The target is a DUF4160 domain-containing protein.

Target sequence: MPNLFSVSGYLIYFWSNENNEPIHVHVSKGRPTKHATKFWLTSDHGCILATNGSKISNHDINKLSDVISAQYEYICEKWKLYFDTEKIKFYL

Starting nanobody binder, numbered sequentially along the chain: QVQLQESGGGLVQPGGSLRLSCAASGFTFSDHVMYWVRQAPEKGLEWVSTITPGDGSAYYKDSVKGRFTVSRDNAKNTLYLQMNSLKPEDAAQYYCAKARPFNYDGGGPQRRPLYRGQGTQVTVSS

Computed backbone of the complex, before any changes:
């Protein structure tokens, strides 16, 4: 499980067995789970909240969206390296 | 109230240059990721460039990389796009943009909408 970074006590990561899925990250406060809050990265250099399994407040969801968007290229680089791909599939 | 106002568009010949400006107000400009997006006829909104807060790292759509330069002046709350070596395919209405806050309601995936200004037209003709 690649950990990408932490912000304000939240852990941002993706799971190692998601190689055919559109690029995304999970966000949790505490132990990572498969049902944690999930963001899709979008082809227009942004992100979309997919699910909020970690029940993060709307205030922090918007703050996390800003941070994920600022780290967009780093996340894409890590995803390509981890899944050994030059092509990223985007949900949108 | 978030307000963005683009300027600096115009008519240029292929190979020409333009510098776009975006005056921003109603938010802490220096804390936010800013975007340039464009819309040509019969096309949807197309991402052009991103500039991050803090160190001002800049990212570009492949087709404009090396020709366009995004920058920001946090003291003046202003975003810029320097466009060099313009091509006919760069002709579009250009907007600066910022993601707007959104209340997630527990439904399916939801995109945060963008604040953007009125846009400024860039026309490239021989």
């Amino acid at each position: 499980m690649p950990n990408l970074f932490s912000v304000s006590g939240y852990l941002i990561y993706f799971w190692s067995n998601e190689n055919n899925e559109p690029i995304h990250v999970h966000v949790s406060k505490g132990r990572p789970t498969k049902h944690a809050t999930k963001f899709w990265l979008t082809s227009d250099h942004g992100c979309i909240l997919a699910t909020n399994g970690s029940k993060i407040s709307n205030h922090d969801i918007n703050k996390l969206s800003d941070v994920i968007s600022a780290q967009y290229e780093y996340i894409c680089e890590k995803w390509k390296l981890y899944f050994d791909t030059e092509k990223i599939k985007f949900y949108l | 109230q978030v307000q963005l106002q683009e300027s600096g568009g115009g008519l240029v010949q292929p190979g020409g240059s333009l510098r776009l400006s975006c005056a921003a107000s109603g938010f802490t400009f220096s804390d936010h990721v800013m975007y340039w997006v464009r819309q040509a006829p019969e096309k949807g909104l197309e991402w052009v460039s991103t500039i991050t807060p803090g160190d001002g790292s800049a990212y570009y759509k492949d087709s404009v990389k090396g020709r366009f330069t995004v920058s920001r002046d946090n003291a003046k709350n202003t975003l810029y796009l320097q466009m060099n070596s313009l091509k006919p395919e760069d002709a579009a209405q250009y907007y600066c943009a910022k993601a707007r806050p959104f209340n997630y309601d527990g439904g399916g995936p939801q995109r945060r909408p963008l604040y953007r200004g009125q846009g400024t037209q860039v026309t490239v003709s021989s």

Every structure and every effect on binding described here comes from computation, not experiment.

## Variant 1

What do lysine in place of Tyr59 and histidine in place of Arg111 do to the binder's predicted affinity?

Result: They lower it. In the parent, here the starting design, Tyr59 of CDR2 lies against target His45 and Glu73, while Arg111 of CDR3 forms a salt bridge with target Asp44 and rests on Ile48. Histidine, shorter and mostly uncharged, probably cannot keep that bridge, but the variant has no reliable pose and either substitution could be responsible.

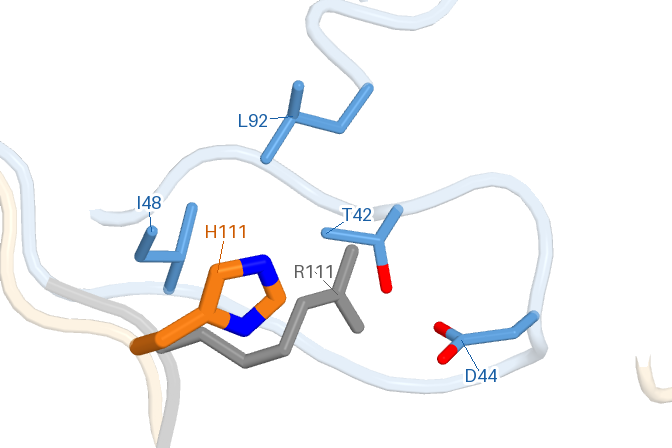
Histidine (orange) in place of binder Arg111 (gray), with target Thr42, Asp44, Ile48 and Leu92 in blue. The close-ups each come from a single predicted structure, whose polar contacts are dashed; some don't hold up in repeat predictions, and the text doesn't count them.

## Variant 2

Is proline in place of binder Phe102 enhancing, neutral or detrimental for predicted affinity?

Result: Strongly detrimental. This CDR3 residue hydrogen-bonds through its backbone to target Asn62. Proline has no backbone NH and restricts the loop's shape, which may explain why the variant cannot be placed with confidence.

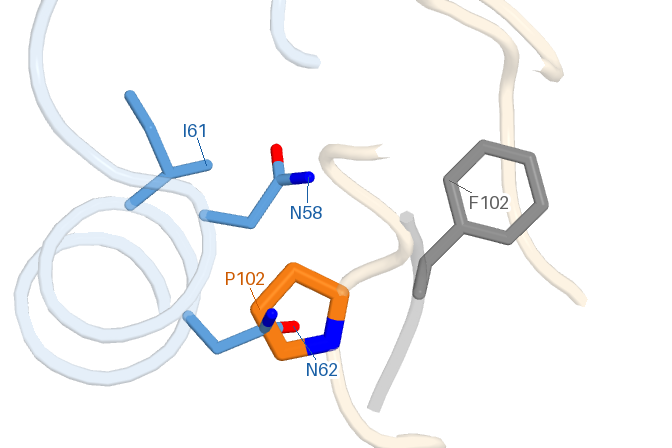
Proline in place of binder Phe102, laid onto the parent's pose, with target Asn58, Ile61 and Asn62.

## Variant 3

Do methionine in place of Tyr35 and lysine in place of Arg112 make the nanobody a weaker predicted binder?

Result: Yes, much weaker in the model, with no dependable pose. Binder Tyr35 in CDR1 only grazes target His45 and Ser69. Binder Arg112 in CDR3 hydrogen-bonds to target Asn62, leans on Ser65 and pairs with Asp66. Lysine keeps the charge but lacks arginine's broad hydrogen-bonding head, a plausible contributor to the loss.

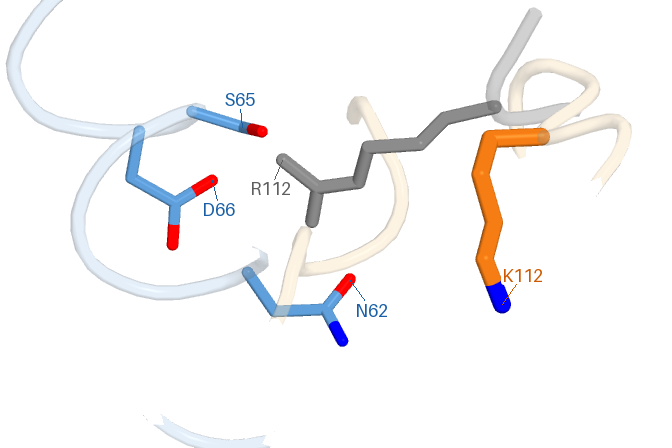
Lysine in place of binder Arg112, laid onto the parent's pose, with target Asn62, Ser65 and Asp66.

## Variant 4

Claim: with glycine in place of Pro101, the nanobody is predicted to bind better than the parent. Agree or disagree?

Result: Disagree; it is predicted to bind worse. Binder Pro101 only brushes target Asn62, yet the variant's placement is uncertain. Proline's rigid ring may help hold CDR3 in shape, which flexible glycine would do poorly.

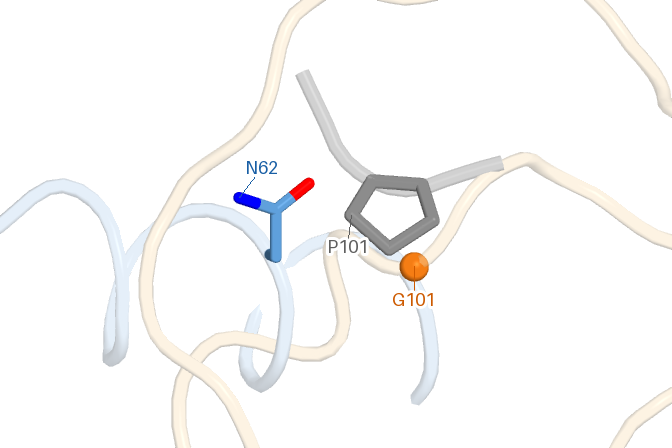
Glycine in place of binder Pro101, laid onto the parent's pose, with target Asn62.

## Variant 5

With asparagine in place of Tyr35 and tyrosine in place of Phe102, does the nanobody retain, exceed or fall short of the parent's predicted binding?

Result: It falls far short. Asparagine removes an aromatic ring near target His45 and Ser69, while tyrosine adds a hydroxyl to the residue whose backbone bonds to target Asn62. No trustworthy pose emerges, and this pair alone cannot show which change matters.

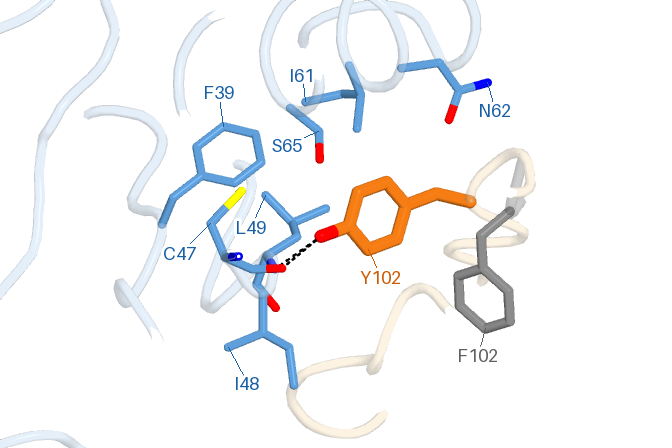
Tyrosine in place of binder Phe102, with target Phe39, Cys47, Ile48, Leu49, Ile61, Asn62 and Ser65.

## Variant 6

Is predicted complex formation favoured or disfavoured by tyrosine in place of both Ser57 and Phe102 of the binder?

Result: Favoured, and this variant becomes the parent. Binder position 57 in CDR2 makes no persistent contact before or after. The backbone of binder Tyr102 keeps the hydrogen bond to target Asn62 and adds one to Asn58. Meanwhile, binder Pro109 loses its contact with target Ala50, and binder Gln110 its backbone bond to target Leu49.

Neither substitution can take sole credit. Since Tyr102 is tolerated here, however, Asn35 is the likelier cause of the loss in variant 5.

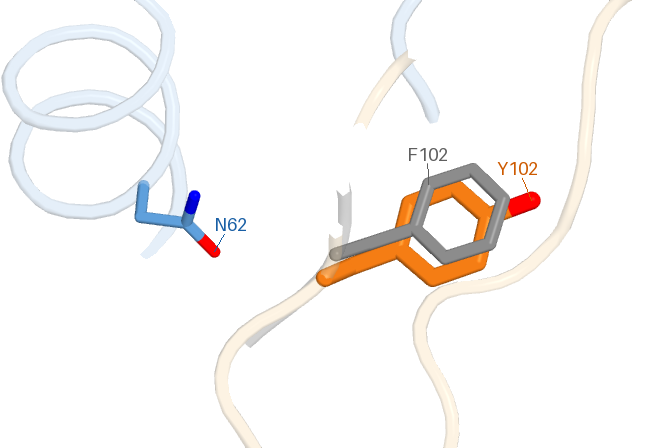
Tyrosine in place of binder Phe102, with target Asn62.

## Variant 7

What do valine in place of Tyr59 and leucine in place of Pro109 do to the binder's computed affinity?

Result: They lower it sharply. In the parent, binder Tyr59 sits against target His45 and Glu73, and Pro109 of CDR3 against target Ile48 and Tyr91. The variant has no clear pose. Valine may be too short to replace the ring, and leucine may loosen the loop.

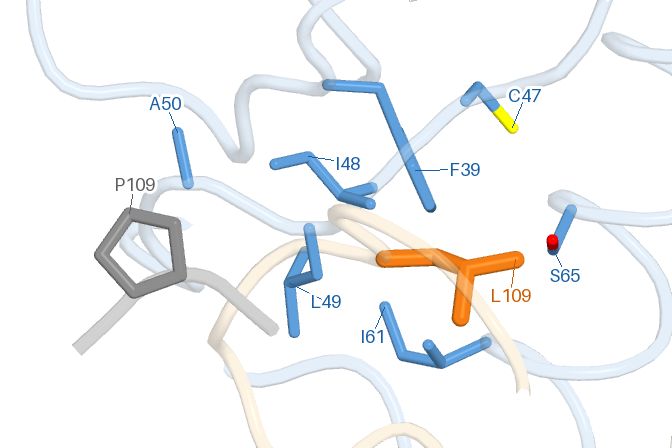
Leucine in place of binder Pro109, laid onto the parent's pose, with target Phe39, Cys47, Ile48, Leu49, Ala50, Ile61 and Ser65.

## Variant 8

Is tyrosine in place of binder Asp105 enhancing, neutral or detrimental for modelled affinity?

Result: Detrimental. Neither side chain at this CDR3 position steadily touches the target, and binder Pro109 even regains its contact with target Ala50. The contacts do not explain the decline.

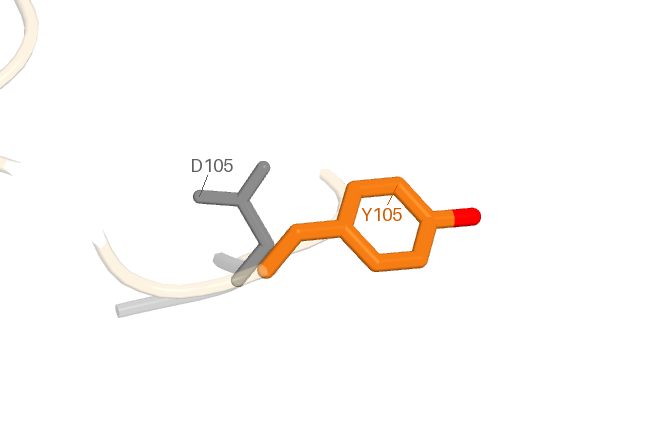
Tyrosine in place of binder Asp105, with no target residue close enough to draw.

## Variant 9

Do leucine in place of Tyr35 and histidine in place of Arg112 weaken the nanobody's predicted binding?

Result: Yes, greatly, and no reliable pose remains. In the parent, Arg112 hydrogen-bonds to target Asn62 and Ser65 and forms a salt bridge with Asp66. Histidine probably lacks the reach and charge for this role, although losing the binder's Tyr35 ring may also contribute.

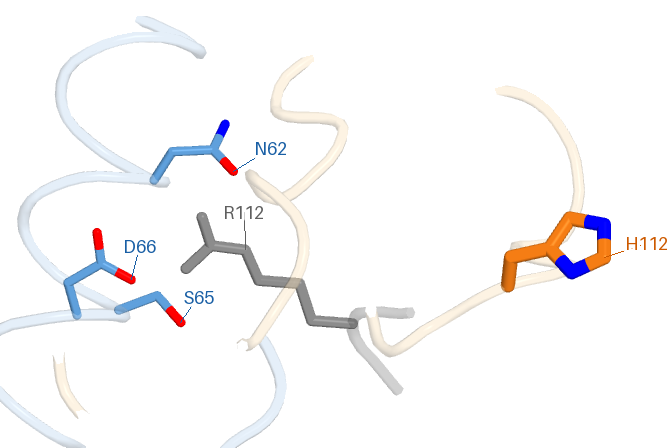
Histidine in place of binder Arg112, laid onto the parent's pose, with target Asn62, Ser65 and Asp66.

## Variant 10

Claim: leucine in place of Ala99 and serine in place of Asn103 make the nanobody a better predicted binder than the parent. Agree or disagree?

Result: Agree; it is predicted to bind better, and both CDR3 substitutions carry forward. Binder Ala99 grazes only target Asp66, whereas leucine lightly touches Ser65, Asp66 and Ser69 along the target helix. Binder Ser103 gives up asparagine's faint contact with target Asn58.

Binder Pro109 again meets target Ala50, and binder Gln110 recovers its backbone bond to target Leu49. The pair may seat the loop better, though their separate contributions are unknown.

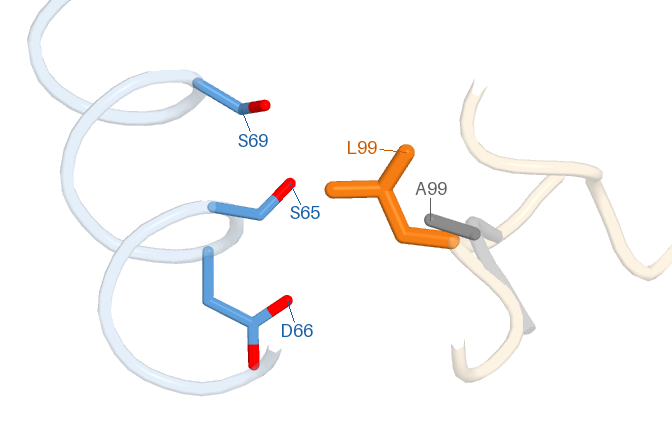
Leucine in place of binder Ala99, with target Ser65, Asp66 and Ser69.

## Variant 11

With leucine in place of Val33 and tryptophan in place of Tyr35, does the nanobody retain, exceed or fall short of the parent's computed binding?

Result: It falls far short, despite added contacts. In CDR1, Leu33 keeps valine's contact with target Ala70 and adds Ser69. Binder Trp35 presses on target His45 and Gly46, where tyrosine only skims His45 and Ser69, and binder Thr52 gains contact with target Ala70. The larger side chains may crowd the site, but the contacts alone do not account for the loss.

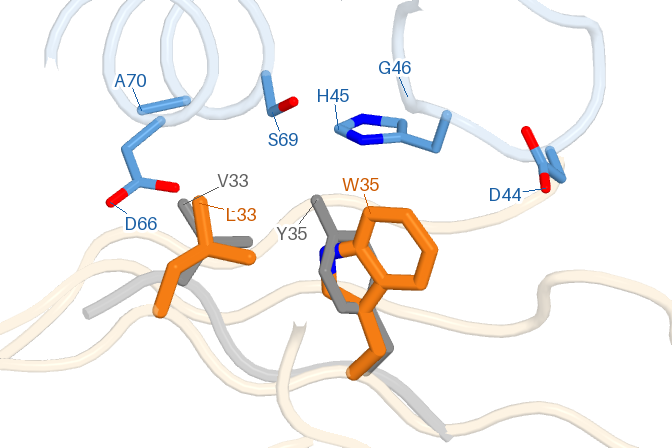
Leucine and tryptophan in place of binder Val33 and Tyr35, with target Asp44, His45, Gly46, Asp66, Ser69 and Ala70.

## Variant 12

Is modelled complex formation favoured or disfavoured by lysine in place of binder Tyr59 together with tyrosine in place of Arg111?

Result: Strongly disfavoured, with no convincing pose. Neutral tyrosine cannot replace the salt bridge to target Asp44, and lysine offers no flat ring to target His45 and Glu73. As in variant 1, both positions change together, so their effects cannot be separated.

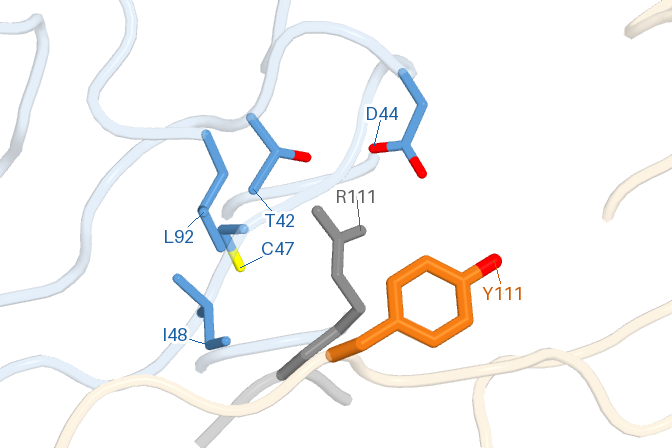
Tyrosine in place of binder Arg111, with target Thr42, Asp44, Cys47, Ile48 and Leu92.

## Variant 13

What does leucine in place of both Tyr102 and Pro109 do to the binder's predicted affinity?

Result: It lowers it greatly. In the parent, Tyr102 rests on target Leu49 and bonds through its backbone to Asn62, while binder Pro109 meets target Ala50. The variant's placement is uncertain. Both variants containing Leu109 fare badly, suggesting that proline's shape matters, though neither tests it alone.

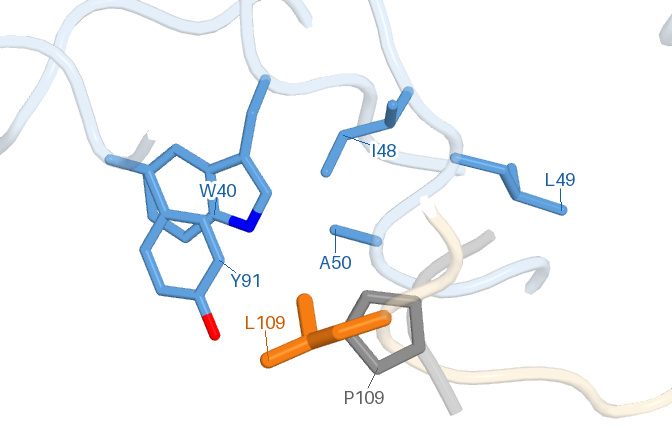
Leucine in place of binder Pro109, with target Trp40, Ile48, Leu49, Ala50 and Tyr91.

## Variant 14

Are valine in place of Tyr35 and tryptophan in place of Tyr102 enhancing, neutral or detrimental for the binder's expected affinity?

Result: Strongly detrimental, leaving no dependable pose. Valine may open a gap beside target His45 and Ser69. Bulky tryptophan may fit poorly against target Leu49 and disturb the backbone bond to Asn62. Either or both could be at fault.

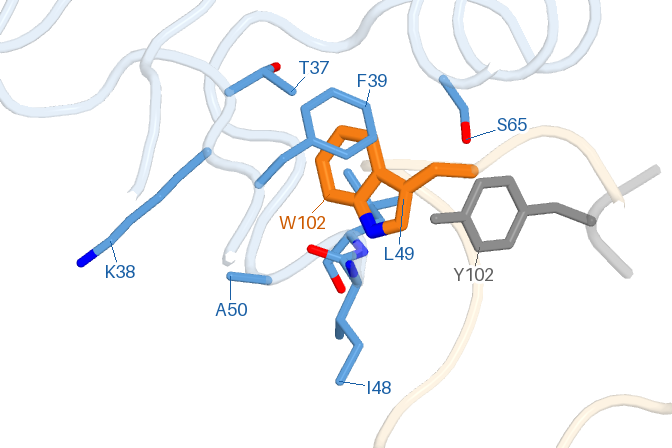
Tryptophan in place of binder Tyr102, laid onto the parent's pose, with target Thr37, Lys38, Phe39, Ile48, Leu49, Ala50 and Ser65.

## Variant 15

Does lysine in place of Arg112 make the nanobody a weaker predicted binder?

Result: Yes, far weaker in the model. Lysine keeps the salt bridge with target Asp66 and the hydrogen bond to the Asn62 backbone. It loses the bonds to the side chains of target Asn62 and Ser65, along with the close fit against Asn62, and the pose shifts. This lone substitution suggests that charge is not enough: arginine's guanidinium group can engage several neighbours on the helix at once.

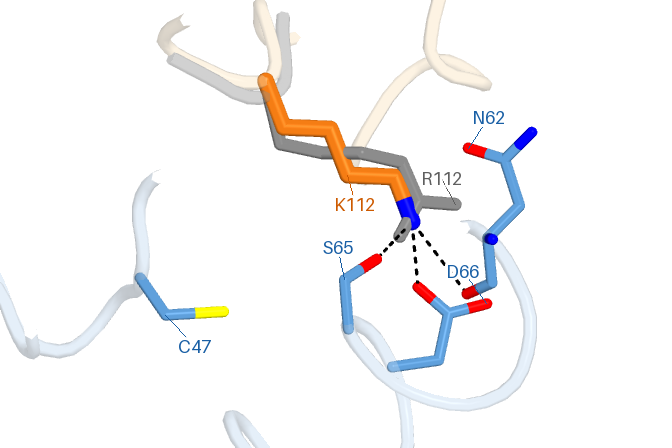
Lysine in place of binder Arg112, with target Cys47, Asn62, Ser65 and Asp66.

## Variant 16

Claim: with valine in place of Phe29, the nanobody is predicted to bind better than the parent. Agree or disagree?

Result: Agree; predicted binding improves, and this variant becomes the parent. Neither residue at this CDR1 position makes a lasting target contact, so the contacts offer no explanation. An indirect effect on loop shape is possible.

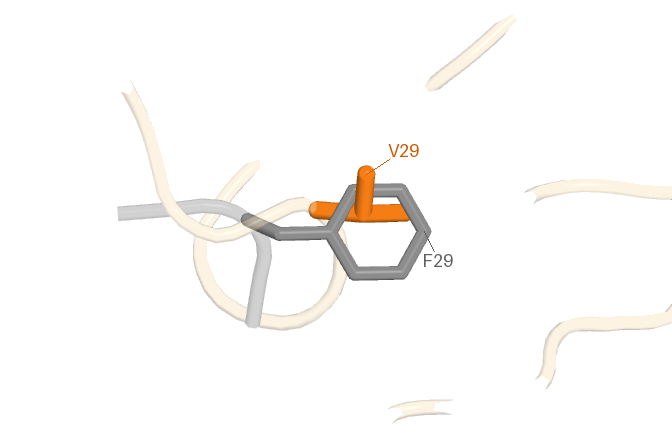
Valine in place of binder Phe29, with no target residue close enough to draw.

## Variant 17

With histidine in place of Pro101 and isoleucine in place of Gln110, does the nanobody retain, exceed or fall short of the parent's modelled binding?

Result: It falls far short and cannot be reliably placed. Binder Pro101 brushes target Asn62, and binder Gln110 pairs backbone to backbone with target Leu49. Isoleucine could in principle keep that bond, so an altered CDR3 shape is a plausible cause, consistent with the cost of replacing Pro101 in variant 4.

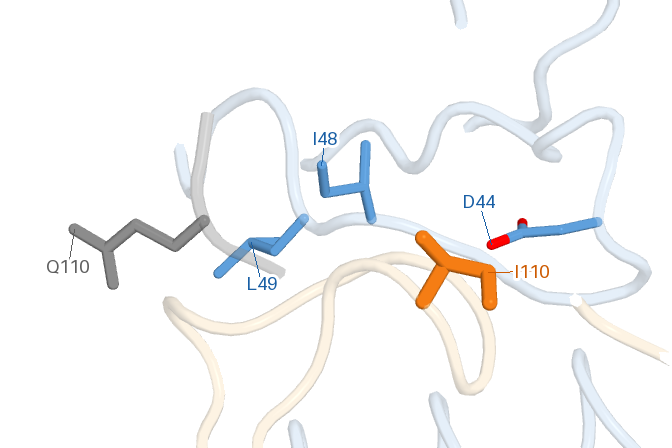
Isoleucine in place of binder Gln110, laid onto the parent's pose, with target Asp44, Ile48 and Leu49.

## Variant 18

Is predicted complex formation favoured or disfavoured by arginine in place of binder Tyr35 together with isoleucine in place of Thr50?

Result: Strongly disfavoured. In CDR2, isoleucine still rests on target His45 but loses threonine's hydrogen bond to it. Binder Arg35 only skims target His45, Gly46 and Ser69, with no salt bridge.

Elsewhere, binder Thr52 replaces Pro53 against target Ala70, and binder Arg111 gains contacts with target Thr42 and Leu92. Binder Gln110 loses its bond to target Leu49, and binder Arg112 its close fit against target Ser65. Lost hydrogen bonds and an unpaired charge may outweigh the gains.

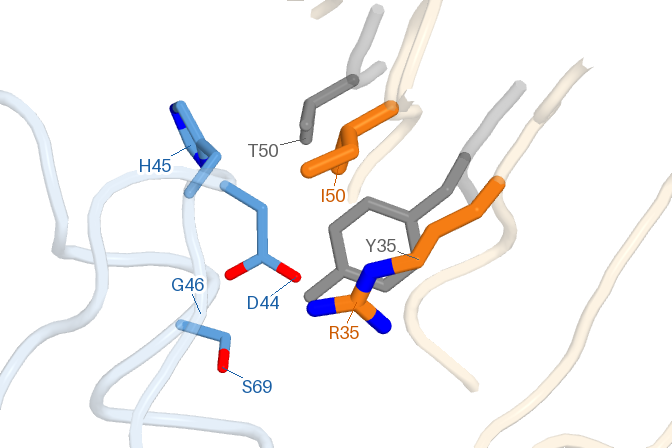
Arginine and isoleucine in place of binder Tyr35 and Thr50, with target Asp44, His45, Gly46 and Ser69.

## The resulting design

Variant 16 is the overall best, with a confidently modelled interface and far better predicted binding than the start. It carries valine in place of Phe29, tyrosine in place of Ser57 and Phe102, leucine in place of Ala99, and serine in place of Asn103.

Final sequence: QVQLQESGGGLVQPGGSLRLSCAASGFTVSDHVMYWVRQAPEKGLEWVSTITPGDGYAYYKDSVKGRFTVSRDNAKNTLYLQMNSLKPEDAAQYYCAKLRPYSYDGGGPQRRPLYRGQGTQVTVSS

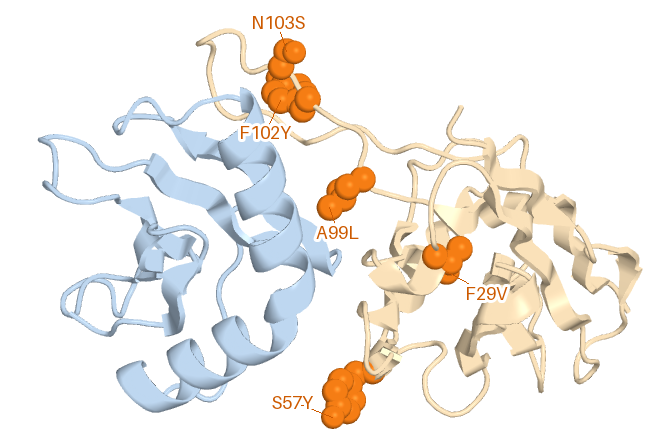
The whole final complex, with the target pale blue, the binder pale orange and the side chains that differ from the start as orange spheres.

## What this target wants from a binder

The predictions favour a CDR3 that engages both the target helix from Asn58 to Asp66 and the strand from Ile48 to Ala50. The clearest preference is arginine at binder position 112, bonding to target Asn62, Ser65 and Asp66. Binder Arg111 supplies a positive partner for target Asp44, and binder Pro109 fits against target Ala50. The backbones of binder Tyr102, Tyr104 and Gln110 bond to target Asn62, Asn58 and Leu49 respectively, so loop shape probably matters alongside side-chain chemistry.

Around target His45, the favoured design keeps the binder's aromatic Trp47 and Tyr59 and its small, hydrogen-bonding Thr50. Binder Trp47 and Tyr104 are never varied, so their roles are inferred from contacts alone. Tyrosine is the safest choice at binder position 35: every replacement accompanies a large predicted loss, although always with a second substitution.

The predictions favour changes at binder side chains that touch the target lightly or not at all, but such positions are not automatically safe, as Pro101 and Asp105 show. They argue against treating lysine as equivalent to Arg112, removing the CDR3 prolines, replacing Tyr59 and Arg111 together, or enlarging binder positions 33 and 35 together simply to add contact.